Side-chain replacements in a nanobody directed against FlbD

The target was the flagellar protein FlbD from Micrococcales, possibly a single domain of it. The site lay mainly on its strands, with contributions from neighbouring loops and a helix. All structures and binding effects described here were predicted by a model, and none was measured experimentally.

Target sequence: MIVLTRLNHSRFAVNPDLIERVQAAPDTTITLVDGATFVVTESMNKVIEEITDFRARVLATAAVLSRADDPQEER

Starting nanobody sequence: QVQLQESGGGLVQPGGSLRLSCAASGFTFGLYVFGWFRQAPGKEREFVAASNLRIRSTNYADSVKGRFTISTDNAKNTVYLQMNSLNSGDTAVYYCAAELSPLIINLDEEDYEYWGQGTQVTVSS

This is the structural model for those sequences.
């Protein structure tokens, strides 16, 4: 999950796979697959960076687990 | 009519383990995010862990990641917090909390609608 911050400074964790779209006009708005909408303090570029870093970390962890032992280990 | 009731707190030695329970009576279990918060003396209440059953996701505070595990038993309407490798920094009152299940996990206490009474965990020094 990635952590984002509302305009009132409350924080939430969201699975990037549940994000349908990210828009900026001018505040960054996150729309989830269920239609729920969140206005966040992070810029659109920052949100994209966090999603990219999360997915990069998932791939790096999977590579380490595969090299450590069983190439049959998924996830 | 809804109620959260924590149990399982107590005195434990450093490096020890403890399992907290939260009975979630009156809830349609699985429609809620269940979380654990803690408050040390003189400090603000802080997020520890939460489970969102709708999206099958959990989240942990960095200070407890790898040592604590949140789990649920739907048949018993009970939430657990398994606490391992305890240290003096874990001494606090632990609270069970609940919020109607969004697709997220809120990390701040003001977003949770229901609270238990708390259970004391003391790690002896």

Residues were numbered sequentially along each chain, without an antibody numbering scheme. The nanobody met the target chiefly through its CDR3 loop, which included positions 100 to 111, while positions 54 to 57 lay in CDR2. Each trial altered the best design so far, called the template. Replaced residues always belonged to the binder.

1. Valine was put in place of Ile55, which lay against target Leu18, and glutamate in place of Asp108, which made a salt bridge and a hydrogen bond with target Arg11. The modelled complex seemed far more loosely bound, with no reliable arrangement. Glutamate preserved the charge but may have overreached, although the smaller valine could equally have been responsible.

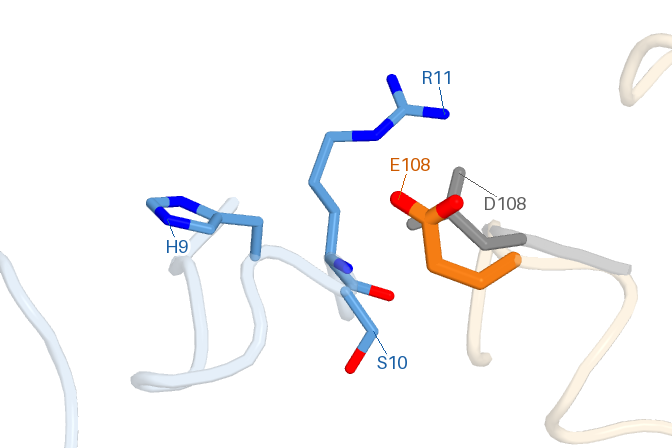
Glutamate (orange) in place of Asp108 (gray), overlaid on the template's pose beside target His9, Ser10 and Arg11 (blue). Only one of the repeated predictions is pictured each time, with dashes for its possible hydrogen bonds; a bond that most other predictions lack is treated as absent in the text.

2. Valine was tried in place of Leu107, which rested against target Val3, Arg11 and Phe12 and hydrogen-bonded to Arg11 through its backbone. Predicted binding went down sharply, and the nanobody could not be placed with confidence. The shorter side chain probably failed to fill the space that leucine occupied.

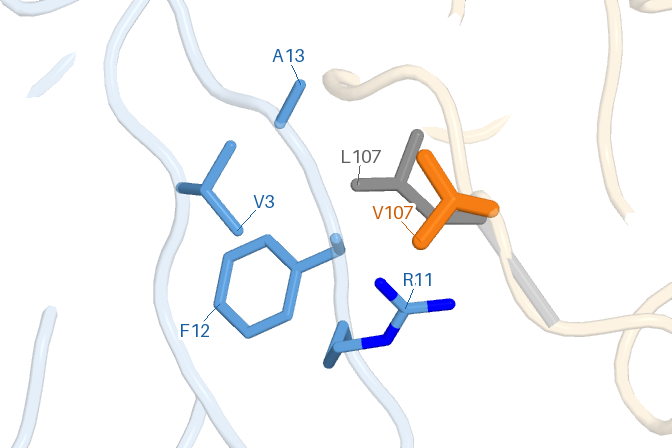
Valine in place of Leu107, overlaid near target Val3, Arg11, Phe12 and Ala13.

3. Histidine was introduced in place of Arg54, which grazed target Asp34, and valine in place of Ile104, which nestled among target Phe12, Val14 and Phe38. The target was expected to be held much more weakly, and no dependable pose emerged. Poorer filling of this hydrophobic patch was plausible, but its effect was not isolated.

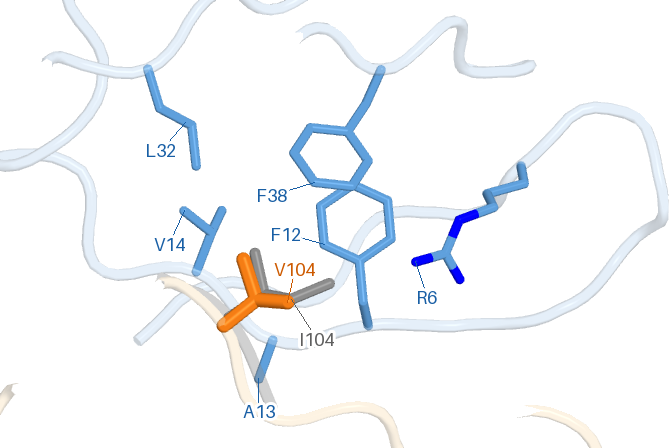
Valine in place of Ile104, overlaid near target Phe12, Val14 and Phe38.

4. Alanine went in place of Ser57 and phenylalanine in place of Ile105. Both original residues touched target Met1, and Ile105 also paired backbones with target Ala13. Predicted affinity rose, and this variant became the template. Phe105 retained both interactions, while Ala57 made no lasting contact. Binder Glu110 and Asp111 gained contacts with target Ser10, although binder Ile55 drew back from Leu18 and Leu107 lost part of its hydrogen bonding to Arg11. An aromatic ring may have suited the methionine, but neither replacement was tested alone.

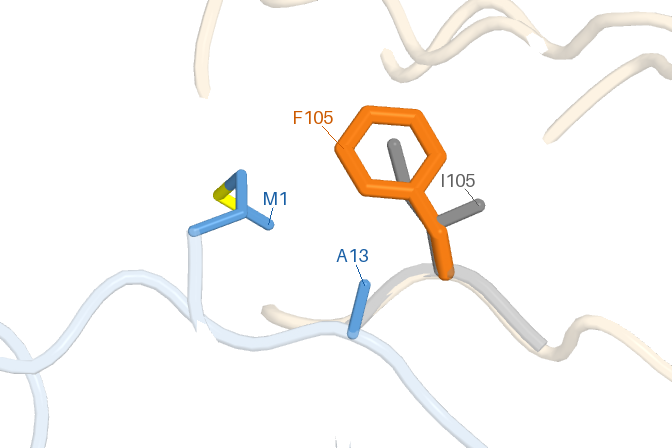
Phenylalanine in place of Ile105, with target Met1 and Ala13.

5. Lysine was put in place of Leu103, which contacted target Leu18, Leu32 and Asp34, and glutamate in place of Leu107, which adjoined target Val3, Arg11 and Phe12. This form was predicted to perform far worse than the template and had no credible pose. Despite opposite charges nearby, both replacements probably sacrificed valuable hydrophobic contact.

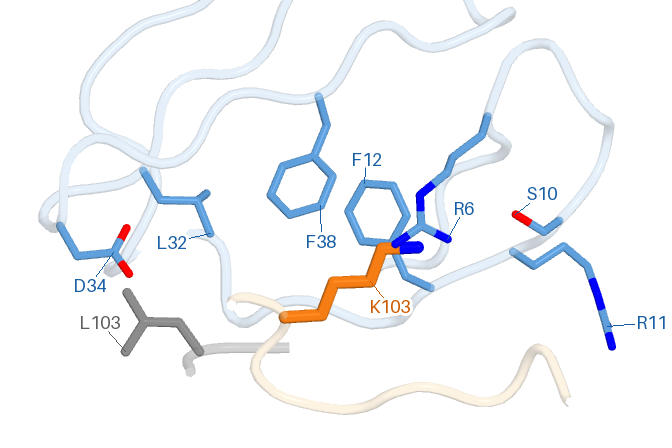
Lysine in place of Leu103, overlaid near target Leu32, Asp34 and Phe38.

6. Leucine in place of Ile55, now only brushing target Leu18, was combined with methionine in place of Leu107, still against target Val3, Arg11 and Phe12. The computed verdict was strongly destabilizing for binding, with the placement left uncertain. Both replacements remained hydrophobic, which suggested that shape mattered at one or both positions.

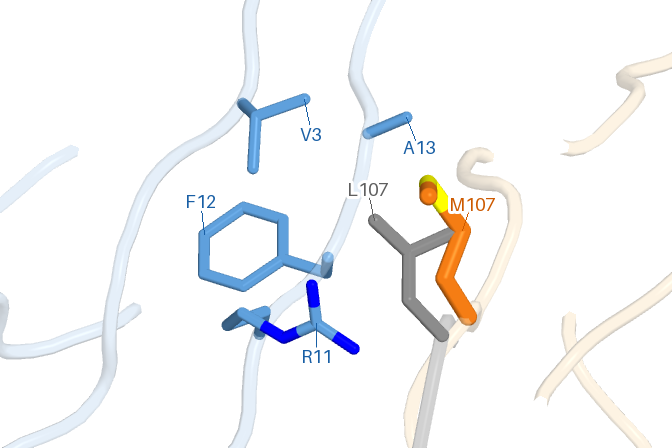
Methionine in place of Leu107, overlaid near target Val3, Arg11, Phe12 and Ala13.

7. Isoleucine was tried in place of Leu103, beside target Leu18, Leu32 and Asp34, with lysine in place of Ile104, among target Phe12, Val14 and Phe38. The complex seemed much looser in the prediction and lacked a trustworthy geometry. Burying a charge was a likely cost, though altered branching at 103 may have contributed.

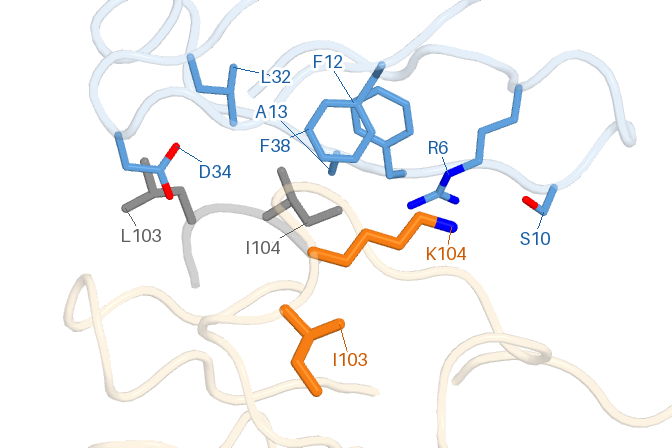
Isoleucine in place of Leu103 and lysine in place of Ile104, overlaid near target Phe12, Leu32, Asp34 and Phe38.

8. Lysine in place of Ile104, at the same hydrophobic patch, was next paired with methionine in place of Phe105, which contacted target Met1 and Ala13. Modelled binding dropped steeply, leaving no convincing pose. The lysine was again suspect, but the loss of the ring could not be excluded as a cause.

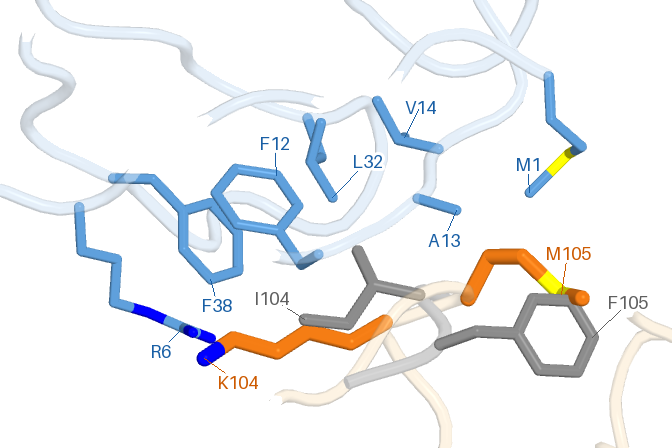
Lysine in place of Ile104 and methionine in place of Phe105, overlaid near target Met1, Phe12, Val14 and Phe38.

9. Serine was introduced in place of Leu103, which lay against target Leu18, Leu32 and Asp34. The predicted hold on the target became far weaker, and the nanobody's position was unresolved. This isolated replacement suggested that a small polar group could not substitute for leucine's nonpolar bulk.

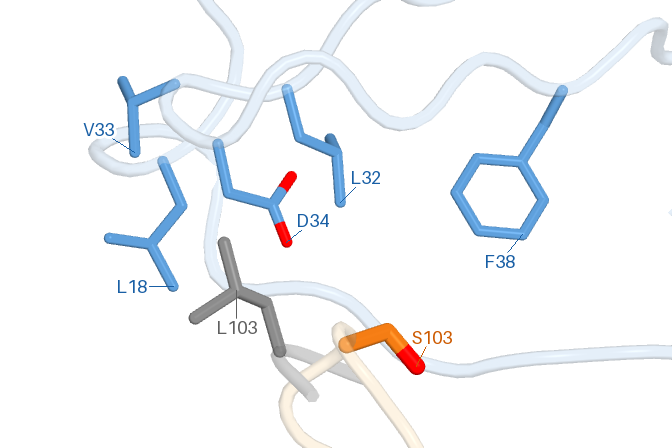
Serine in place of Leu103, overlaid near target Leu18, Leu32 and Asp34.

10. Arginine went in place of Pro102, which skimmed target Asp34, and alanine in place of Glu109, which had no persistent target contact. Computed affinity rose, and both replacements entered the template. Neither new residue touched the target consistently, but binder Arg54 formed a salt bridge with target Asp34 and binder Leu107 reached target Ala13. The benefit may have come indirectly, through loop shape or charge.

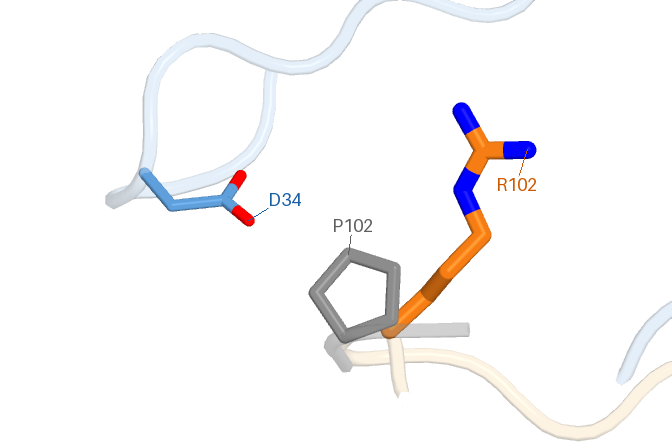
Arginine in place of Pro102, with target Asp34.

11. Valine in place of Leu107, now contacting target Val3, Arg11, Phe12 and Ala13, was combined with serine in place of Asp111, which formed a salt bridge with target Arg6 and a hydrogen bond with Ser10. This form performed far worse than the template in the model and gave no reliable pose. Valine alone had been damaging earlier, so the cost of removing the aspartate remained unknown.

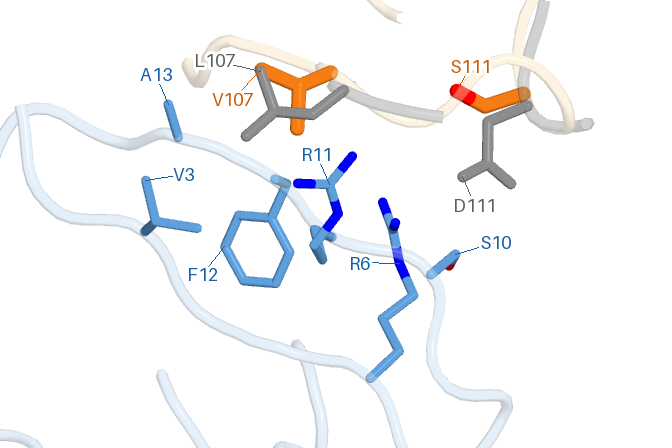
Valine in place of Leu107 and serine in place of Asp111, overlaid near target Val3, Arg6, Ser10 and Arg11.

12. Tyrosine was put in place of Phe105, which leaned on target Met1 and paired backbones with Ala13. The replacement was predicted to destabilize binding severely, and no well-defined complex resulted. The added hydroxyl may have lacked room or a hydrogen-bonding partner.

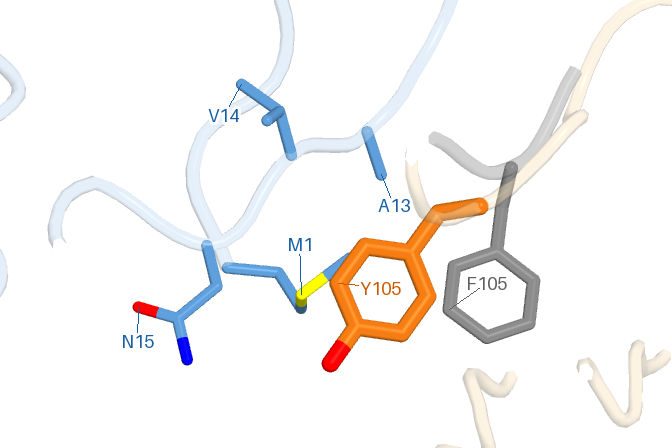
Tyrosine in place of Phe105, overlaid near target Met1, Ala13, Val14 and Asn15.

13. Threonine was tried in place of Leu103, against target Leu32 and Asp34, with valine in place of Ile104, among target Phe12, Val14 and Phe38. The predicted complex seemed far more loosely bound. Val104 kept the same neighbours, whereas Thr103 only grazed target Leu18, Leu32, Asp34 and Ala36. This pointed to lost packing at 103, as with serine, without clearing the valine.

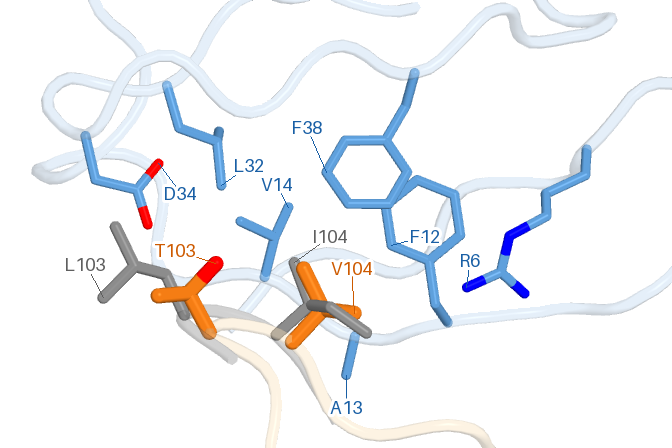
Threonine in place of Leu103 and valine in place of Ile104, with target Phe12, Val14, Leu32, Asp34 and Phe38.

14. Arginine was introduced in place of Leu107, which sat against target Val3, Arg11, Phe12 and Ala13. Expected binding went down greatly, and the pose became uncertain. A long, positively charged side chain probably fitted poorly among nonpolar groups and beside the target's own arginine.

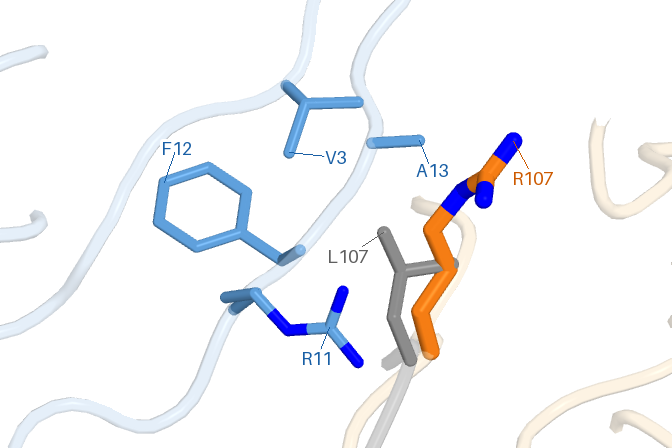
Arginine in place of Leu107, overlaid near target Val3, Arg11, Phe12 and Ala13.

15. Valine went in place of Leu103, next to target Leu32 and Asp34, and leucine in place of Asp108, which was salt-bridged and hydrogen-bonded to target Arg11. The model held the target much more weakly, in no dependable orientation. Shorter reach at 103, the lost carboxylate at 108, or both could have accounted for this.

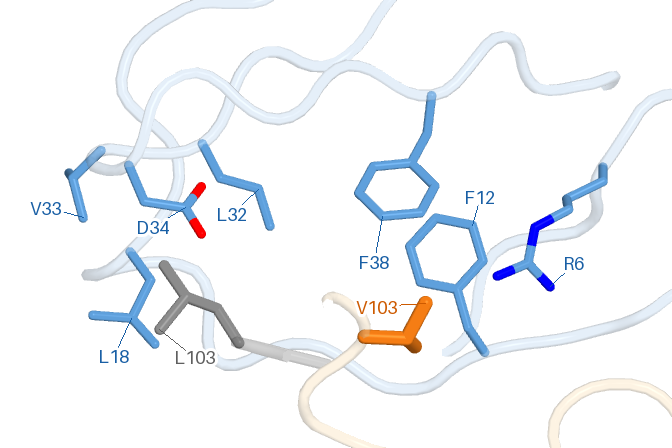
Valine in place of Leu103, overlaid near target Leu18, Leu32 and Asp34.

16. Lysine was put in place of Leu100, which had no stable contact with the target. Predicted affinity rose, and the variant became the template. Lys100 also stayed clear of the target, and binder Arg54 lost its salt bridge to target Asp34, which paired with binder Arg102 in this design. The contacts did not explain the gain.

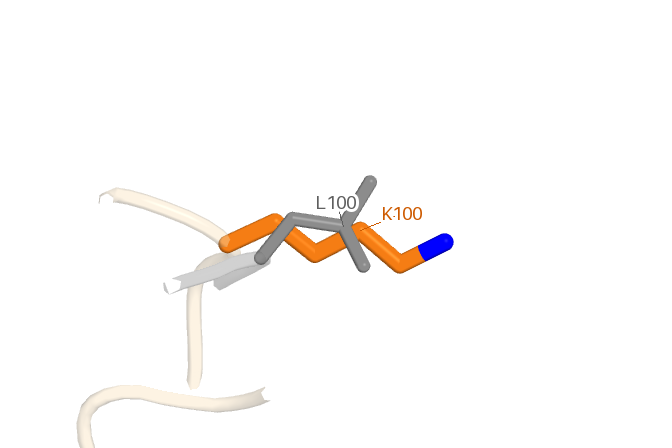
Lysine in place of Leu100, with no target residue close enough to be drawn.

The best design overall came from trial 16 and carried Ala57, Lys100, Arg102, Phe105 and Ala109. It was predicted to bind far better than the starting nanobody, with a confidently modelled interface.

Final nanobody sequence: QVQLQESGGGLVQPGGSLRLSCAASGFTFGLYVFGWFRQAPGKEREFVAASNLRIRATNYADSVKGRFTISTDNAKNTVYLQMNSLNSGDTAVYYCAAEKSRLIFNLDAEDYEYWGQGTQVTVSS

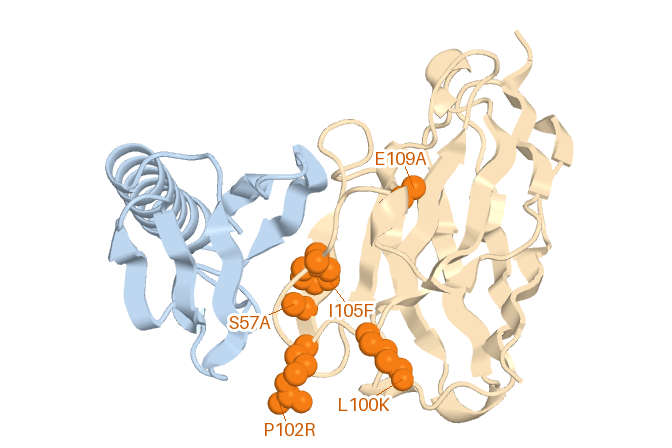
The final complex, with the target pale blue, the binder pale orange and side chains differing from the start as orange spheres.

For this target, the predictions favored a hydrophobic CDR3 segment held by backbone hydrogen bonds to target Ala13 and Arg11. They preferred leucine at binder position 103 against target Leu32, isoleucine at 104 among target Phe12, Val14 and Phe38, phenylalanine at 105 beside target Met1, and leucine at 107 against target Val3 and Phe12. Around this core, the best model paired binder Asn106 and Asp111 with target Arg6, binder Asp108 with target Arg11, and binder Arg102 with target Asp34, although none of these polar pairings was tested alone.

The predictions argued against shortening the core side chains or making them polar or charged. The evidence was clearest for serine at 103, tyrosine at 105, and valine or arginine at 107, whereas position 104 was only ever altered alongside another. Apart from the variant that introduced Phe105, gains came from replacements at the margin of the interface or away from it, with the core left intact.